The target was adenine phosphoribosyltransferase from Actinomycetes.

Target sequence: MTDTVPTRARIDALRRTHIAEYPDFPTPGVLFRDITPLLRDAAALREIIQHWKTLLPEGVEYIVGTEARGFVLGAPLAYEIGAGFIPVRKAGKLPGRPAALRYDLEYGSAEIEIPENSLPAGARTLLVDDLLATGGTAAATLELTRRFGVEVLGATFLLELAGLGGREQLPDVPLSAVWTIEN

Starting minibinder: GVSAAETARNKEFLRRAIEYASEQFGGEEFSKAWYDSVIIRKKELSRADLQRALGILSEQTGFIFYVKN

A model of the two together, with the target as the first chain:
């Protein structure tokens, strides 16, 4: 019955109908995609969350989600599976003494932080974000999360852009994605 | 190799995406790091380089940019 476990065909249809595409935005030659239509449609979002939880390992105690779309997707997913939610923020946004990591990218640079005392040692933890492309953010989040002595059960994403090396940045954790986009 | 014309075109695409993302997301440090790493330092910027750069920009900002086919 499609009401409890959506079919792959239904899930793929939701990508086509609920991920908006804006060709030549913000500039000619670029395609911009927006997940807002998915987020605002309660039934579609519920279907995606129901499908998504079937991809996840058992026994997840905490979901770690990266600002900002990893919050928007990670918190509902955490609620659905009965896990706590831990935010990863851009540097300078957390009080106290957050654990921080500055990492170099092929292009640009970034620094992320996770709240002090967010995770007990041994916590069964899952990383969640909206996008896996080149994998730099996910790899940095993994490194930062591991400083708490946790058991990382995997990483999961709404969208994966195949062919950009993202999976190779996370060779020792199970990976899943709701949608994988070729090119 | 990548021609100078293709590099210039790809740099212009990326420059505009960086400008859009900077207006919505980052400040001077973000813009400078991107501009320095791509516009100034890259002698050649292939379509594959552009795809990777847009992937990184997308992961940093929460906007999802692709190279249009």
């Amino acid at each position: 019955m499609t009401d409890t476990v959506p079919t792959r065909a239904r899930i793929d249809a939701l990508r086509r109908t609920h991920i908006a595409e804006y060709p030549d935005f913000p500039t000619p030659g670029v395609l911009f995609r927006d997940i807002t239509p998915l987020l605002r449609d309660a039934a579609a979002l519920r279907e995606i969350i129901q499908h998504w939880k079937t991809l996840l390992p058992e026994g997840v105690e905490y979901i770690v989600g990266t600002e900002a779309r990893g919050f928007v997707l990670g918190a509902p997913l955490a609620y659905e599976i009965g896990a706590g939610f831990i935010p990863v923020r851009k540097a300078g946004k957390l009080p106290g003494r957050p654990a921080a990591l500055r990492y170099d990218l092929e292009y640009g640079s970034a620094e992320i932080e996770i709240p002090e005392n967010s995770l007990p040692a041994g916590a069964r933890t899952l990383l969640v974000d909206d996008l896996l492309a080149t994998g730099g953010t996910a790899a940095a989040t993994l490194e930062l999360t591991r400083r708490f002595g946790v058991e990382v059960l995997g990483a999961t994403f709404l969208l994966e852009l195949a062919g950009l090396g993202g999976r190779e940045q996370l060779p020792d954790v199970p990976l899943s994605a709701v949608w994988t986009i070729e090119n | 190799g990548v021609s100078a014309a293709e590099t210039a075109r790809n740099k212009e695409f990326l420059r505009r995406a960086i400008e859009y993302a900077s207006e919505q997301f980052g400040g001077e440090e973000f813009s400078k790091a991107w501009y320095d790493s791509v516009i100034i330092r890259k002698k050649e910027l292939s379509r594959a380089d552009l795809q990777r750069a847009l992937g990184i920009l997308s992961e940093q900002t929460g906007f999802i940019f692709y190279v249009k086919n």

All structures and binding outcomes described here were predicted by computation, not measured.

## Step 1: Position 25

The first swap changed phenylalanine 25 to tyrosine in the binder's first helix, where the ring rested against target Lys90. Relative to the starting design, the initial reference, the predicted interaction was neither stronger nor weaker. Tyrosine kept the same contact, so its hydroxyl apparently added little, and the swap was set aside.

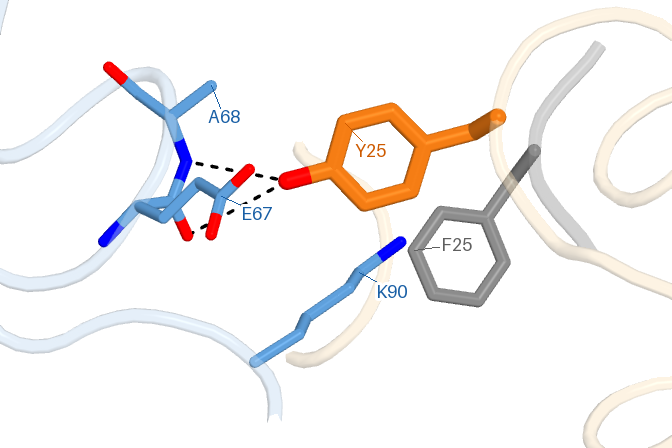
Phenylalanine 25 to tyrosine near target Glu67, Ala68 and Lys90, with the old side chain gray, the new one orange and target residues blue. Dashes in these pictures mark polar contacts in a single prediction; the text goes by what most predictions agree on, which may be fewer bonds.

## Step 2: Position 64

The swap was isoleucine 64 to glutamine, at a binder loop position that packed against target Arg33 and paired with its backbone. Here predicted binding held steady, and the reference stood. Glutamine preserved those contacts, touched target Leu131 and hydrogen-bonded to Asp130, but contacts lost elsewhere, with target Gly108 and Gly136, may have offset the gains.

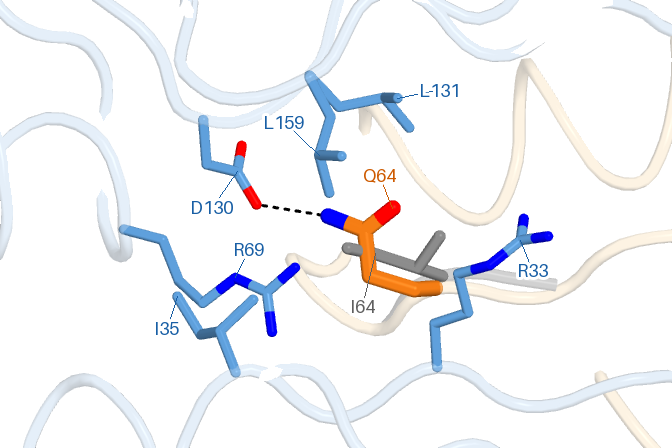
Isoleucine 64 to glutamine, with target Arg33, Asp130 and Leu131.

## Step 3: Positions 13 and 59

This step combined phenylalanine 13 to glutamate with glutamate 59 to asparagine. In the binder's first helix, Phe13 touched target Pro28 and Gly29; in its third, Glu59 hydrogen-bonded to the target backbone from Ala133 through Gly136. The variant tied with the reference on predicted affinity and was not kept.

Binder Glu13 touched target Thr27 and Gly29, while binder Asn59 bonded only to the backbone of target Leu131. New contacts elsewhere may have compensated, though neither swap was isolated.

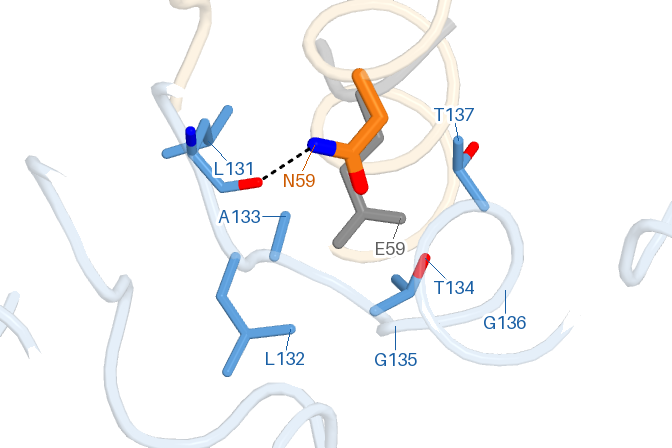
Glutamate 59 to asparagine, with target Leu131 through Thr137.

## Step 4: Position 49

Changing aspartate 49 to proline removed a negative charge in the binder's third helix that lay near target Glu106. The modelled interface became neither stronger nor weaker, so aspartate stayed. Proline only grazed target Tyr107, and the charge repulsion it relieved was probably minor.

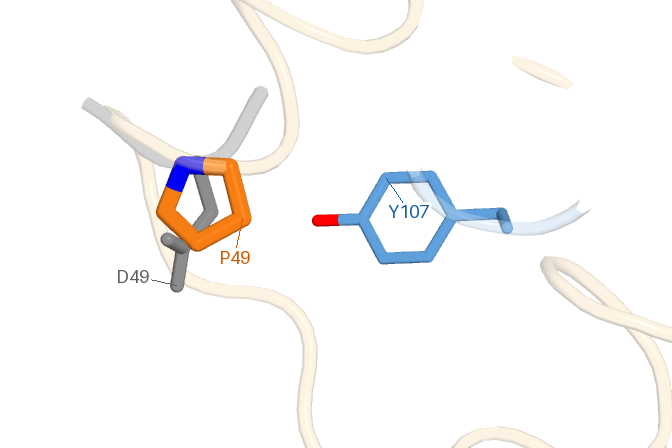
Aspartate 49 to proline, beside target Tyr107.

## Step 5: Position 17

The swap was alanine 17 to threonine in the binder's first helix, where alanine scarcely reached target Pro26. Predicted binding went up, and this variant became the reference. Threonine lightly touched target Pro26, Thr27 and Val30, and binder Lys68 gained contact with target Pro23. A closer fit along this target loop was plausible, although such light contacts explained little.

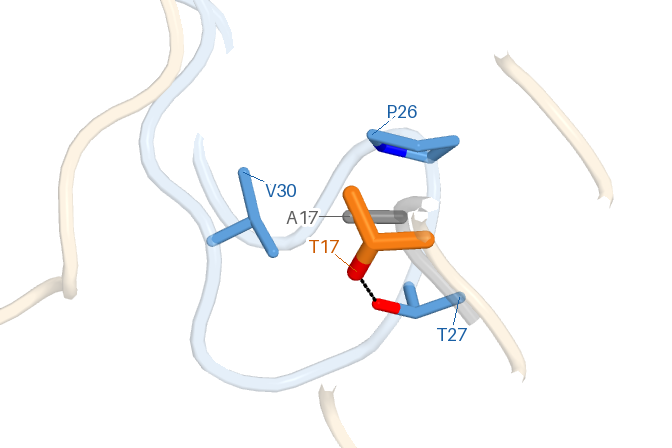
Alanine 17 to threonine, with target Pro26, Thr27 and Val30.

## Step 6: Positions 53 and 58

Alanine 53 to phenylalanine came with serine 58 to tryptophan, both in the binder's third helix. The alanine sat against target Tyr107, and the serine brushed target Leu131. The variant was predicted to perform far worse than the reference and was dropped. It could not be placed reliably on the target; one or both large rings may have crowded the interface.

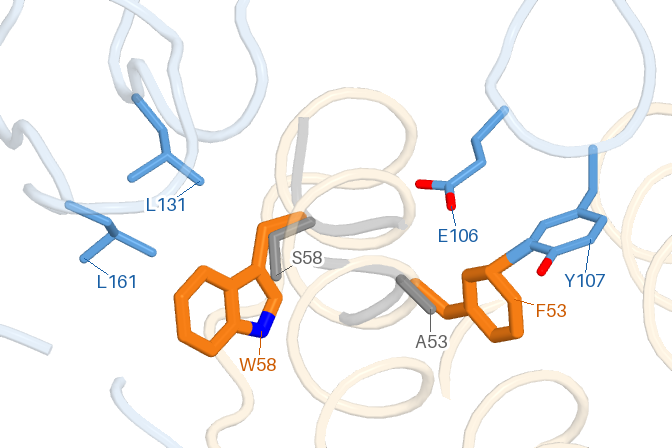
Alanine 53 to phenylalanine and serine 58 to tryptophan, with target Glu106, Tyr107, Leu131 and Leu161.

## Step 7: Position 68

This step changed lysine 68 to glutamate near the binder's end. Lysine formed a salt bridge with target Asp24, paired with the backbone of Gly29 and packed against Pro23 and Val30. Relative to the reference, the swap made the predicted interaction weaker, and lysine stayed. Glutamate only skimmed target Gly29 and Leu31, probably because reversing the charge turned attraction to Asp24 into repulsion.

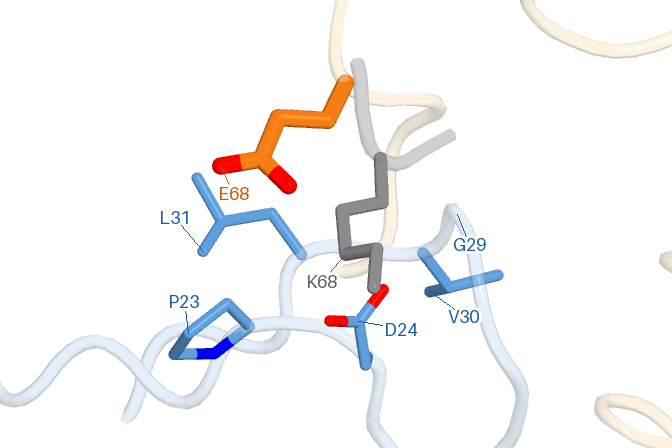
Lysine 68 to glutamate, with target Pro23, Asp24 and Gly29 through Leu31.

## Step 8: Position 59

The lone swap was glutamate 59 to glutamine, replacing the binder carboxylate that bonded to target Ala133 through Gly136. Here the change lowered predicted binding and was discarded. No dependable bound structure emerged. A carboxylate probably suited that run of backbone amides, but charge could not be the whole explanation, since the shorter, neutral asparagine had been tolerated in step 3's paired swap.

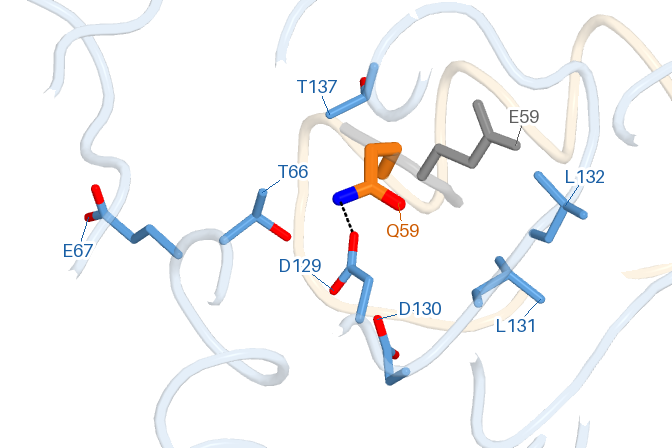
Glutamate 59 to glutamine, with target Glu67, Asp129 through Leu132, and Thr137.

## Step 9: Positions 33 and 63

Alanine 33 to glutamine, in the binder's second helix, accompanied phenylalanine 63 to glycine, in the loop after its third. The old side chains touched target Gly108 and Phe32, respectively. The variant won on predicted affinity and became the reference.

Binder Gln33 bonded to the backbone of target Ser109, while the glycine made little contact. Binder Gln60 traded its bond to Ser109 for bonds to target Lys90, Tyr103 and Thr137. The new glutamine, a more flexible loop or both could have allowed this rearrangement.

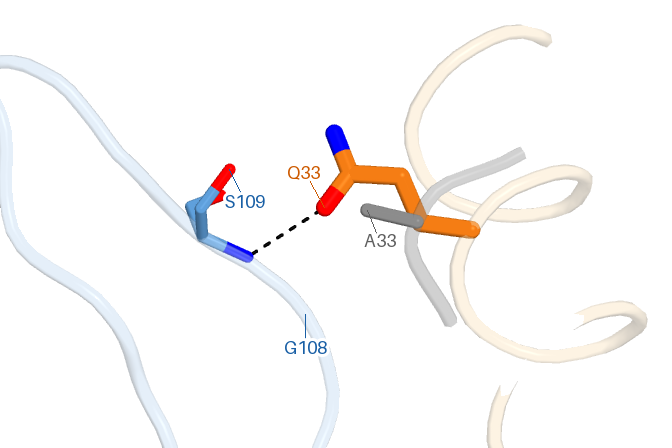
Alanine 33 to glutamine, with target Gly108 and Ser109.

## Step 10: Position 66

The swap was tyrosine 66 to serine in the binder's strand. Tyrosine packed against target Leu31, paired with its backbone and hydrogen-bonded to target Asn183. Under this swap the modelled interface became stronger, and serine joined the reference. It kept the backbone pairing and bonded to target Arg33, while binder Ile64 reached target Leu159. The smaller side chain may have let this segment settle more comfortably.

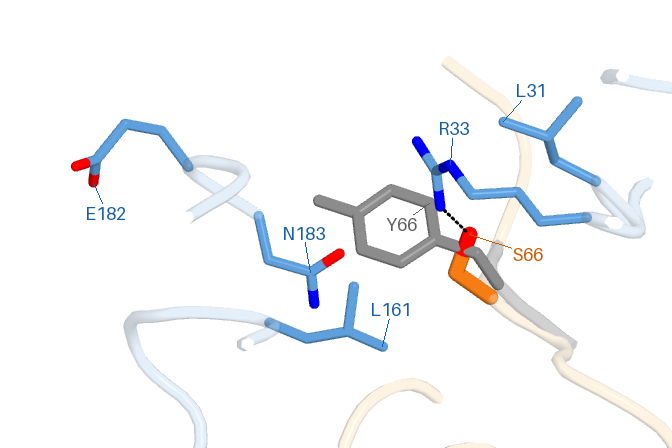
Tyrosine 66 to serine, with target Leu31, Arg33 and Asn183.

## Step 11: Positions 38 and 55

This step paired valine 38 to serine, in the binder's second helix, with glycine 55 to tyrosine, in its third. Valine lay against target Tyr107; glycine hardly touched target Ala133, Thr134 and Leu164. Predicted binding went down, and neither swap was kept.

The new tyrosine packed against target Ala133, Leu161, Leu164 and Asn183, also bonding to the last, while serine largely lost touch with Tyr107. Lost hydrophobic packing, strain from the added ring or both may have outweighed the new contacts.

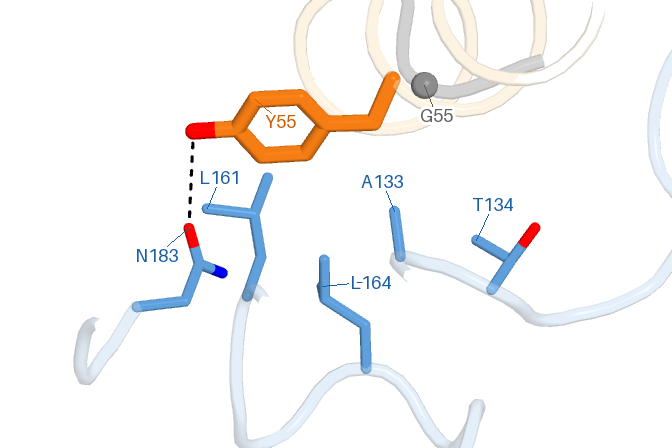
Glycine 55 to tyrosine, with target Ala133, Leu161, Leu164 and Asn183.

## Step 12: Position 17

Changing threonine 17 to serine trimmed a binder side chain that by now bonded to target Thr27 and packed against Val30. The variant performed on par with the reference in the predictions, so threonine remained. Serine made only glancing contacts, but binder Tyr20 reached target Phe32, perhaps compensating. Either small hydroxyl-bearing residue seemed to suit the site.

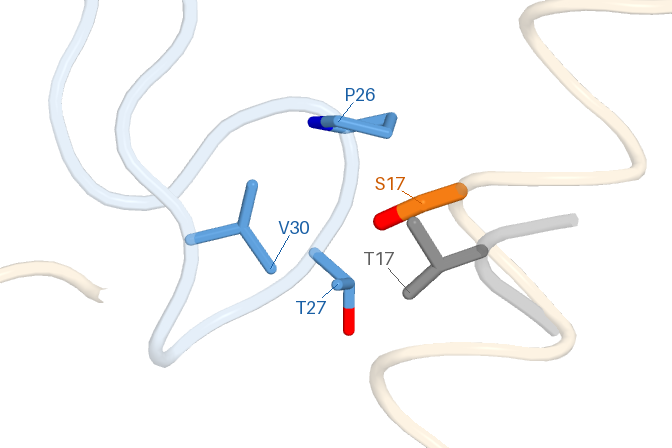
Threonine 17 to serine, with target Pro26, Thr27 and Val30.

## Step 13: Position 49

The swap was aspartate 49 to asparagine. The binder's aspartate still lay near target Glu106 and now hydrogen-bonded to Tyr107. The predicted interaction was neither stronger nor weaker than for the reference, which was retained. Asparagine kept the bond without the charge, suggesting, as proline had, that the repulsion cost little.

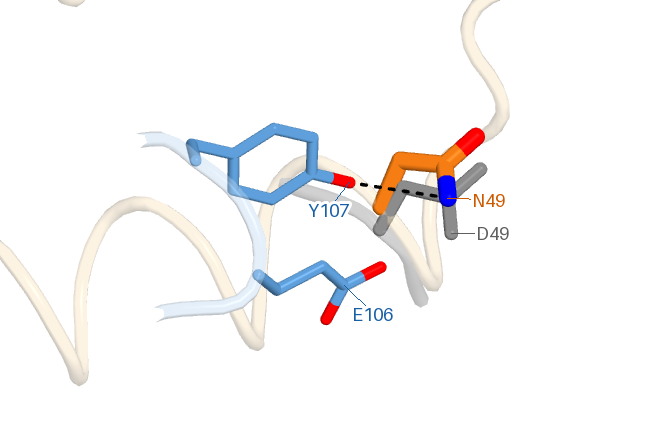
Aspartate 49 to asparagine, with target Glu106 and Tyr107.

## Step 14: Position 52

This step changed arginine 52 to proline in the binder's third helix. Arginine formed a salt bridge with target Glu106 and touched Thr134. Here the swap kept predicted binding steady and was not adopted. The proline and binder Gln51 both packed against target Leu164, possibly making up for the salt bridge and for lost backbone bonds to target Arg69.

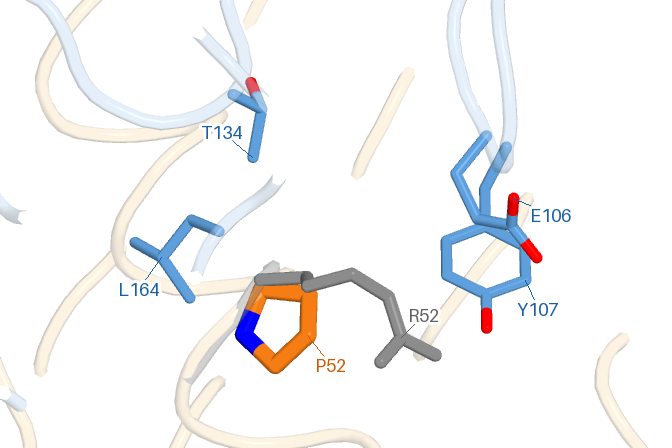
Arginine 52 to proline, with target Glu106, Thr134 and Leu164.

## Step 15: Position 13

The swap was phenylalanine 13 to isoleucine in the binder's first helix, where the ring now lay against target Gly29 and Val30. The variant beat the reference on predicted affinity and replaced it. Isoleucine only brushed target Thr27, Pro28 and Val30, so the contacts did not explain the gain.

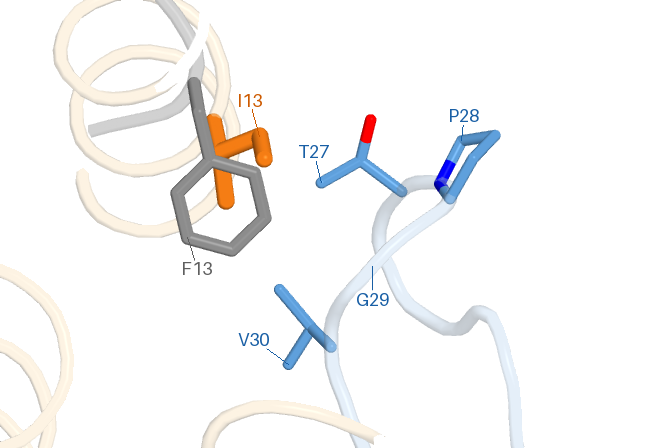
Phenylalanine 13 to isoleucine, with target Thr27 through Val30.

## Step 16: Position 34

This step changed tryptophan 34 to isoleucine in the binder's second helix. Tryptophan packed against target Tyr107 and bonded to its backbone. The modelled interface became stronger, making this variant the reference. Isoleucine kept the packing, binder Phe30 reached target Gly108, and binder Gln33 bonded to both the backbone and side chain of target Ser109. Less bulk probably helped the helix sit against this part of the target.

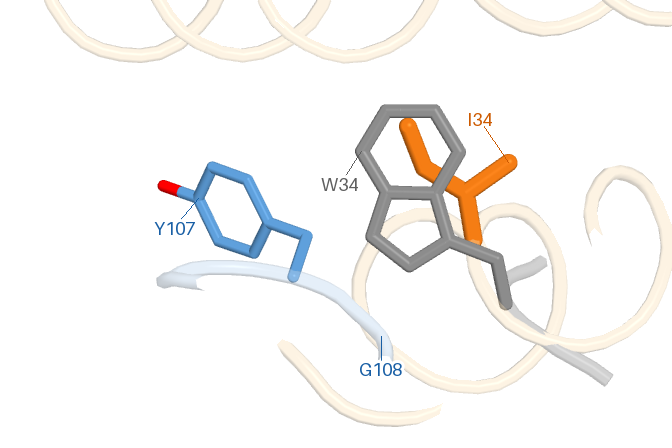
Tryptophan 34 to isoleucine, with target Tyr107 and Gly108.

## What the predictions favored

The best design was the step 16 variant: GVSAAETARNKEILRRTIEYASEQFGGEEFSKQIYDSVIIRKKELSRADLQRALGILSEQTGGIFSVKN

It carried phenylalanine 13 to isoleucine, alanine 17 to threonine, alanine 33 to glutamine, tryptophan 34 to isoleucine, phenylalanine 63 to glycine and tyrosine 66 to serine. Its predicted binding ranked far above the starting design's, and its interface was modelled with confidence.

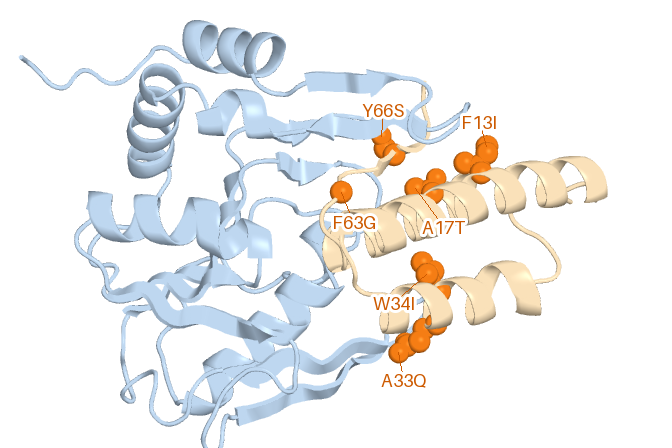
The final complex, with the target pale blue, the binder pale orange and side chains that differ from the start as orange spheres.

Around target Tyr107, the predictions favored compact hydrophobic side chains, supplied by binder Ile34, Val38, Ala53 and Ile56. The preferred polar contacts ran from binder Glu59 to target Ala133 through Gly136, from binder Gln60 to target Tyr103 and Thr137, and from binder Gln33, tested only together with Gly63, to target Ser109.

Along target Pro23 through Arg33, the best model used backbone pairing from binder positions 64, 66 and 68, with a small polar side chain at 66 and a positive charge at 68. Binder Tyr20 and Phe65, never varied, provided aromatic packing, while isoleucine suited position 13 and threonine or serine suited 17.

Removing the binder's charge at 49 or 52 brought no predicted benefit. The predictions argued against glutamate at 68, glutamine at 59, large aromatics together at 53 and 58, and serine at 38 combined with tyrosine at 55.